Side-chain changes in a minibinder for HypC

The target was the hydrogenase assembly protein HypC, from the Bacteroidota/Chlorobiota group.

Target sequence: MCLAVPGKVISIDQTDPEMKMAKVNFSGIIKDICVQWLPEVKEGDYVLAHVGMALNILDEKDAKETLELLREMGELDAEMGRDAW

Starting minibinder, 94 residues: HLSPAERRRHRRLVRRIRRVIRKLRRRIRRINRKVEHEDPGKFMNILMFLLWIIERVIGLLRRLEDPGVPRAMREVMEVRGLNRRTMAKVIRLQ

This is the structural model for those sequences.
Amino acid sequence: MCLAVPGKVISIDQTDPEMKMAKVNFSGIIKDICVQWLPEVKEGDYVLAHVGMALNILDEKDAKETLELLREMGELDAEMGRDAW
Amino acid sequence: HLSPAERRRHRRLVRRIRRVIRKLRRRIRRINRKVEHEDPGKFMNILMFLLWIIERVIGLLRRLEDPGVPRAMREVMEVRGLNRRTMAKVIRLQ
């Protein structure tokens, strides 16, 4: 499942004005993400990304709540996939 | 029939799932309020993500056997309705 996961912007590279890129931290995994659609994005912002492209800026509270929900769902999936052997 | 340990495990999982449902309801209610004084278009992707989580919760509940499942199912269906109404509100305000 290609999930829309919040990530925190680490750095922004604007050397190519037609392809603005950012390094984004997704819970410890850093990916290069196109931020061309978000001209106001800054380092430290949380963004919601899909298929290598940042779609929205999220405030910190919303990003943290989204990450908590994902963690809880992952724990539930793991427990329910582990039947007694 | 479930063993006593399996019954306790299912009850614990239903309680955890109901906690997730409450968090979803609270989050969607907050978005519903925010769309009235923030750009409503900002919220569609989050609402779609939360709907995906809601559908996952429904699927998990179907795998559990516990007296609390019917109530949890009703609760998540109400949250799904709120999510869909909030998405409709976003569209109307754009």

Every structure and binding outcome here was predicted, and nothing was measured.

The first mutation, K23→I in the binder's first helix, left it predicted to stick about as tightly as before. Lysine had formed salt bridges with the target's E68 and E72, whereas isoleucine rested against E68 and L69. The binder's R19 took over both bridges, which may have covered the loss, although it also came near the target's like-charged R71. The binder's N45 lost its hydrogen bond to target N56. The starting design remained the parent, the best design so far and the base for each new mutant.

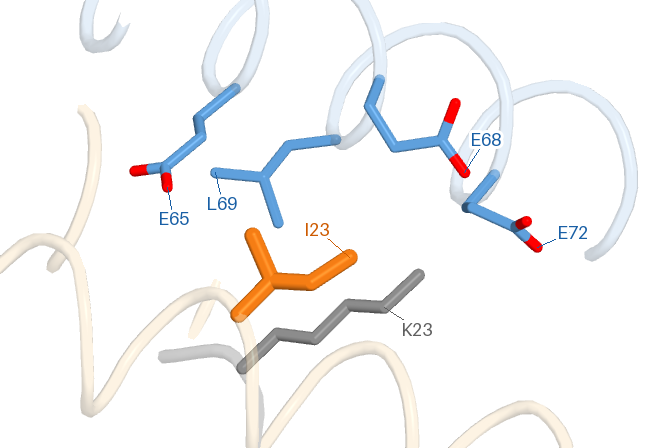
K23→I, with the old side chain in gray, the new one in orange and target residues E65, E68, L69 and E72 in blue. Throughout, dashed lines are the polar contacts of just the one model drawn; the text goes by what most predictions agree on, which may be fewer bonds.

Against the parent, K23→R was predicted to be equivalent. Arginine kept the positive charge and the salt bridges to the target's E68 and E72, giving up only the close packing against E72. Position 23 appeared tolerant, and the lysine stayed.

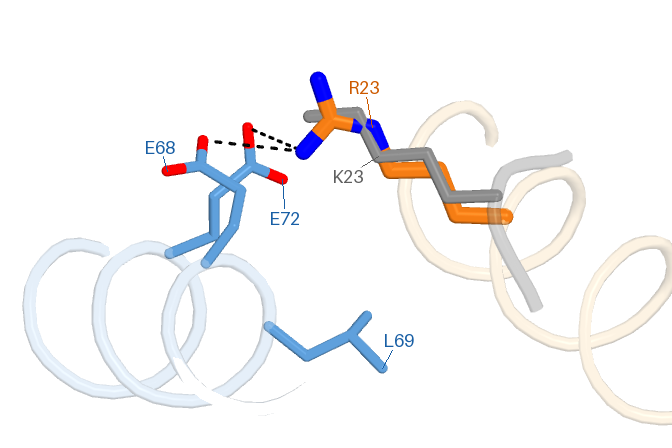
K23→R beside target residues E68, L69 and E72.

Predicted affinity after V57→S, in the second helix, turned out lower. Valine had sat against the target's M73, and with serine the binder could not be placed reliably on the target. A small polar group is plausibly a poor partner for methionine, but there was no dependable structure to confirm that explanation.

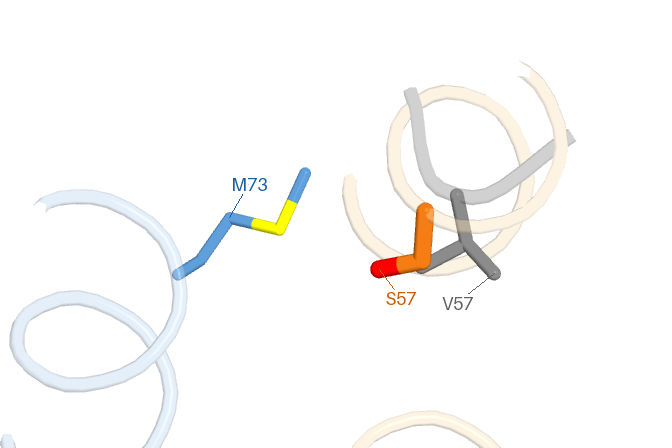
V57→S with the target's M73.

Put simply, R63→N left the modelled grip about the same. This second-helix arginine had lain against the target's M80 and hydrogen-bonded to its backbone, while the shorter asparagine only grazed it. Those interactions seemed to contribute little.

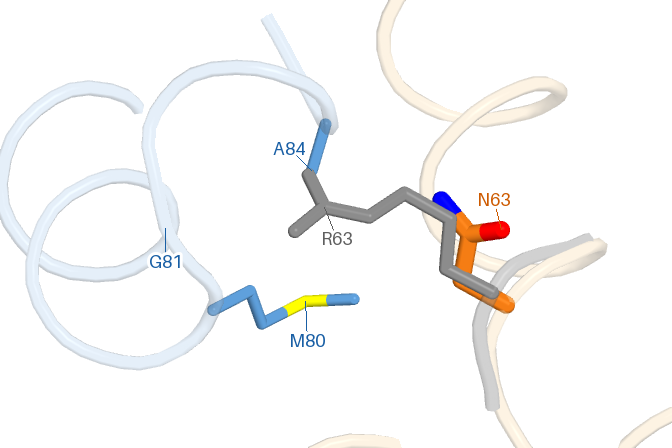
R63→N near target residues M80, G81 and A84.

R9→L, early in the first helix, came out level with the parent in the predictions. Arginine had given the target's E79 a salt bridge and a backbone hydrogen bond. Leucine's side chain could offer neither and hardly reached E79, and the link from binder N45 to target N56 also disappeared. The contacts did not explain why these losses were tolerated.

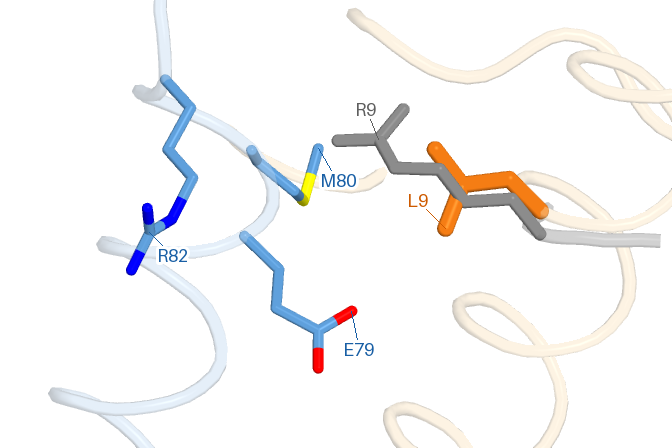
R9→L with target residues E79, M80 and R82.

Computed affinity following R16→N was essentially unchanged. This first-helix arginine had paired with the target's E75 and leaned on L76. Asparagine just brushed L76, and the binder's R9 lost its salt bridge to target E79. Such bridges may be worth little when water can solvate the charges instead.

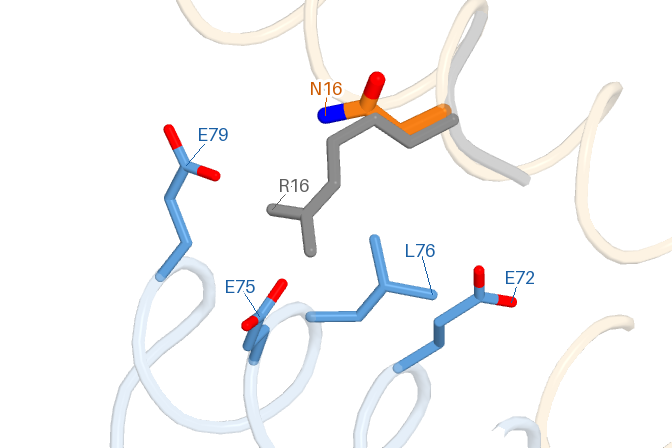
R16→N among target residues E72, E75, L76 and E79.

With L60→Q in the second helix, the binder was expected to hold on just as before. Leucine had touched the target's L76 and M80. Glutamine kept the M80 contact and hydrogen-bonded to D77, perhaps making up for the lost nonpolar contact. Elsewhere, the binder's R27 stopped packing against target E65.

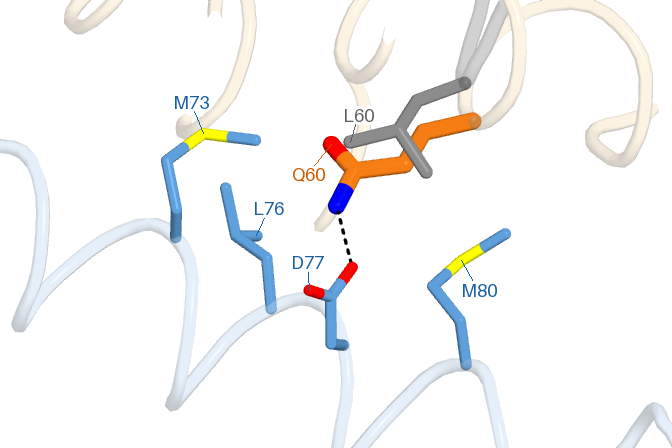
L60→Q with target residues M73, L76, D77 and M80.

L64→Y, in the loop after the second helix, gave weaker predicted binding than the parent. Leucine had nestled against the target's M80, but the tyrosine mutant yielded no trustworthy arrangement of the complex. The larger, stiffer ring may have fitted poorly there.

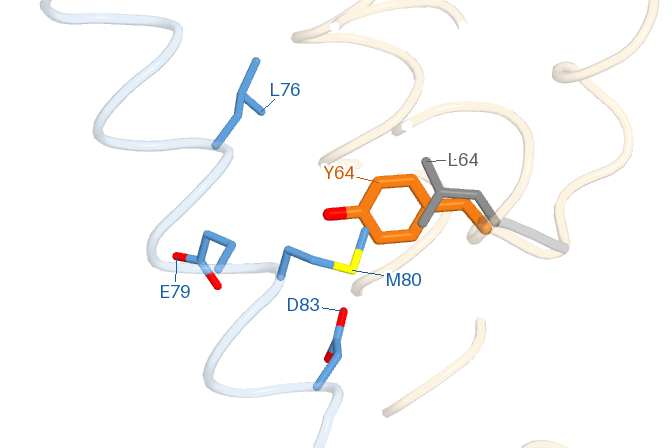
L64→Y near target residues L76, E79, M80 and D83.

Modelled affinity after R56→V turned out lower. Arginine had reached from the second helix to form a salt bridge with the target's D77, which a short, uncharged valine cannot do. The mutant's position on the target was uncertain, so the lost bridge was only a likely cause.

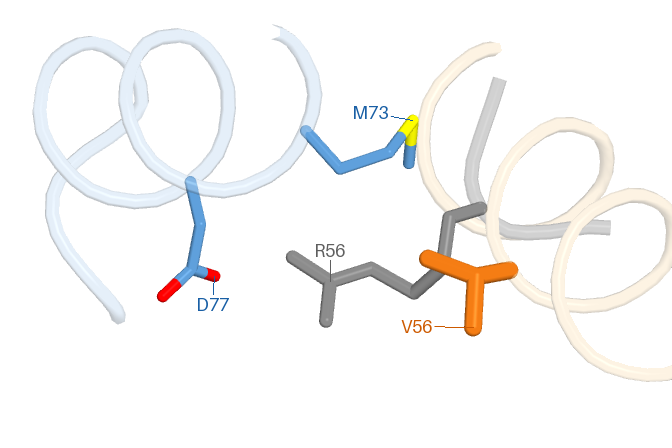
R56→V with target residues M73 and D77.

R9→H made no real difference to how tightly the binder was predicted to stick. Histidine lay against the target's E79 without arginine's salt bridge or backbone hydrogen bond. Together with the leucine mutant, this suggested that position 9 did not need those polar interactions.

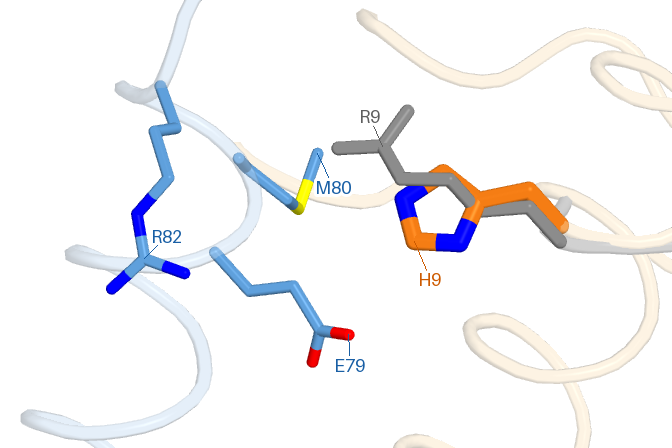
R9→H beside target residues E79, M80 and R82.

Compared with the parent, L60→F was computed to be equivalent. Phenylalanine kept leucine's contacts with the target's L76 and M80 and extended to M73 and D77. There was apparently room for a ring, but touching more of the target brought no benefit. The parent was still the starting design.

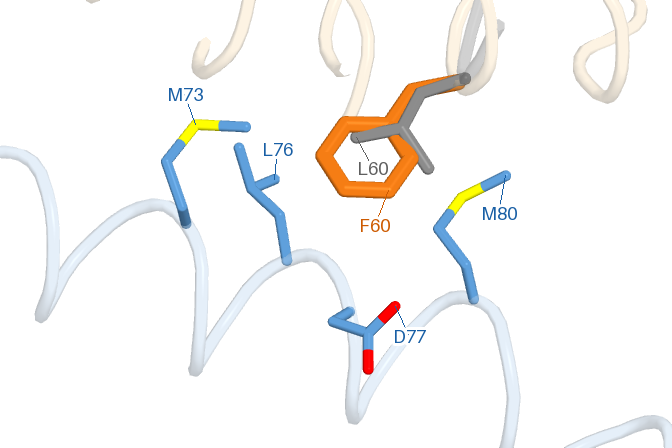
L60→F among target residues M73, L76, D77 and M80.

Predicted affinity following F49→V, in the second helix, turned out far higher. Phenylalanine had contacted the target's L3, along with T66 and L70 on a target helix. Valine kept L3 and instead met A4 and the strand residue L48. Neighbors gained contacts too: binder N45 with target L55, and binder I53 with target L70. The bulky ring may have propped the surfaces apart, with the smaller nonpolar side chain letting the helix settle in. This mutant became the parent.

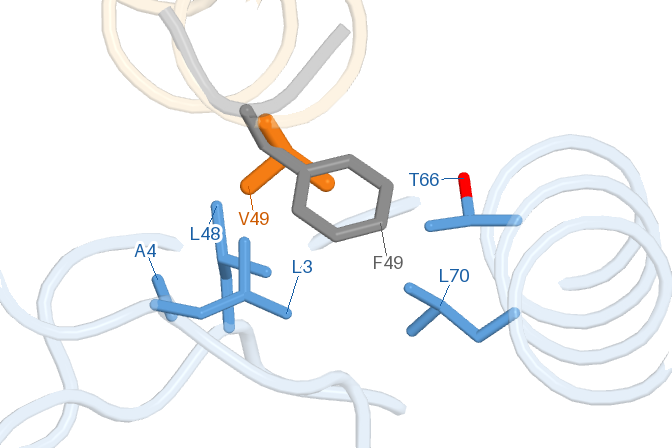
F49→V with target residues L3, A4, L48, T66 and L70.

Put simply, I53→V left the new parent's predicted hold as it was. Isoleucine, a helical turn from V49, had touched the target's L70 and M73. Valine, one carbon smaller, kept only M73. The L70 contact therefore seemed dispensable, and was unlikely by itself to explain the gain from F49→V.

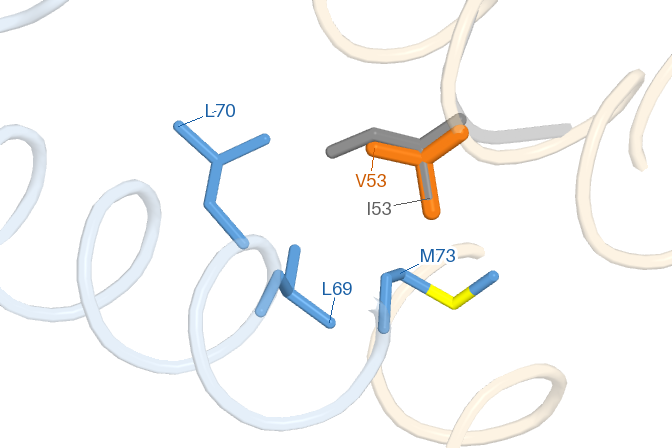
I53→V near target residues L69, L70 and M73.

R63→Q was on a par with the parent in modelled binding. Glutamine made no consistent contact with the target, giving up arginine's packing and backbone hydrogen bond at M80, while the binder's K23 regained a salt bridge to target E68. As with asparagine, little seemed to depend on position 63.

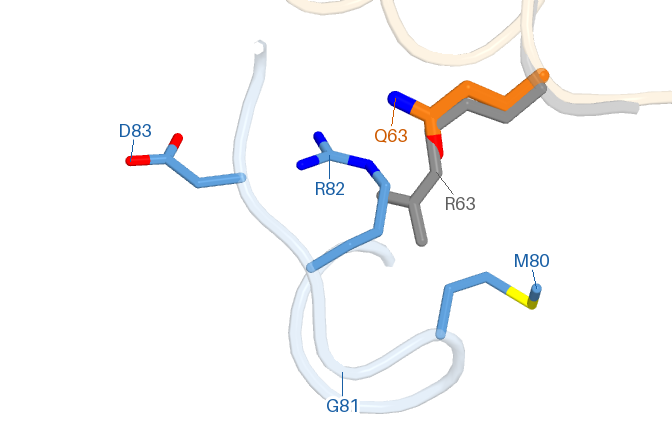
R63→Q beside target residues M80, G81, R82 and D83.

Computed affinity after I46→L, in the second helix, was higher. Isoleucine had touched only the target's T66, while leucine reached L58 and D62 as well. The two side chains are the same size but branch at different carbons, so a better match in shape was the likely reason. The bridge from binder K23 to target E68 also returned, though it had done so with R63→Q without an overall gain. The mutation was kept, making F49→V + I46→L the parent.

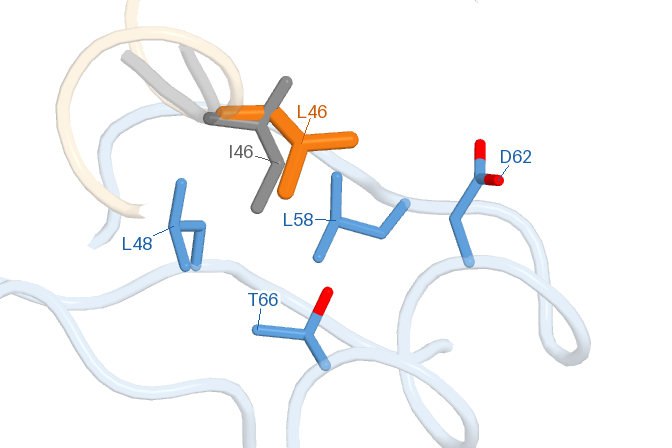
I46→L with target residues L48, L58, D62 and T66.

N45→M, next door, made the binder stick less tightly in the predictions. Asparagine had rested on the target's L55 and hydrogen-bonded to N56. Methionine kept L55 and added A4 and L48, but lost that hydrogen bond. A new backbone hydrogen bond between binder K42 and target N56 did not rescue it. This spot beside the target's strand may suit a compact polar group better than a long greasy one, and N45 stayed.

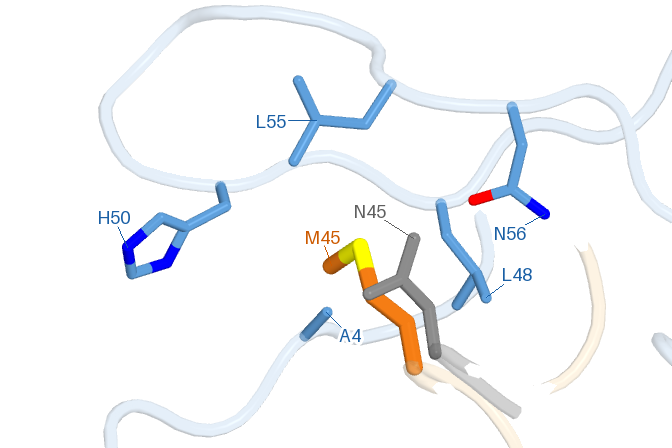
N45→M among target residues A4, L48, H50, L55 and N56.

Against the parent, R27→Q in the first helix gave stronger predicted binding. Arginine had pressed against the target's D62 and E65 and formed salt bridges with both. Glutamine kept only the hydrogen bonds to the D62 backbone and to T66. Elsewhere, binder R16 gained a bridge to target E79, and binder K23 lost touch with target L69. The contacts alone did not explain the gain. Possibly a neutral side chain eased the crowding of positive charge between the binder's K23 and R30 while preserving the useful hydrogen bonds. This mutation was carried forward.

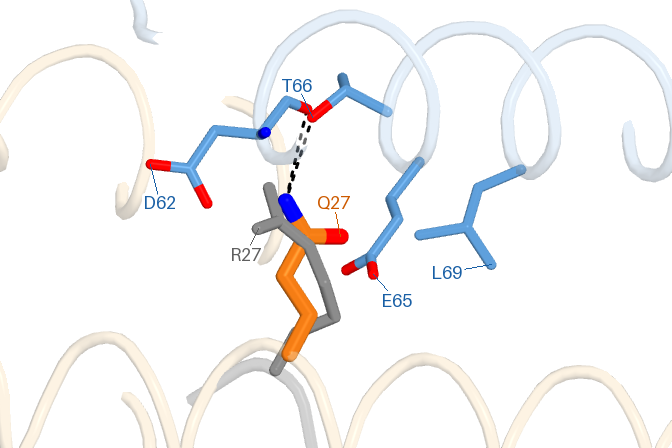
R27→Q with target residues D62, E65, T66 and L69.

The best design of the series was R27→Q + I46→L + F49→V. It ranked far above the start in predicted binding, and its interface was modelled with confidence.

Final sequence: HLSPAERRRHRRLVRRIRRVIRKLRRQIRRINRKVEHEDPGKFMNLLMVLLWIIERVIGLLRRLEDPGVPRAMREVMEVRGLNRRTMAKVIRLQ

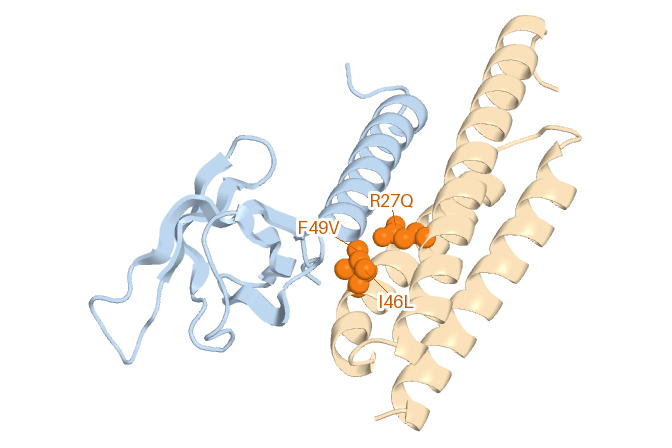
The whole final complex, with the target in pale blue, the binder in pale orange and the changed side chains Q27, L46 and V49 as orange spheres.

For this target, the predictions favored well-fitted nonpolar side chains on the binder's second helix. The largest gain came from a small valine at 49, facing the target's L3, A4 and L48, and leucine at 46 helped against L58, D62 and T66. They also favored keeping valine at 57 against target M73 and leucine at 64 against target M80. The preferred polar residues were asparagine at 45 for target N56, glutamine at 27 for target T66 and the D62 backbone, and arginine at 56 for target D77.

Binder positions 9, 16, 23, 53, 60 and 63 tolerated the single mutations tried, so several salt bridges to this acidic surface looked individually expendable. The predictions argued against the aromatic rings tried at 49 and 64, serine at 57, valine at 56 and methionine at 45. Overall, they favored the fit of a side chain over how much of the target it touched.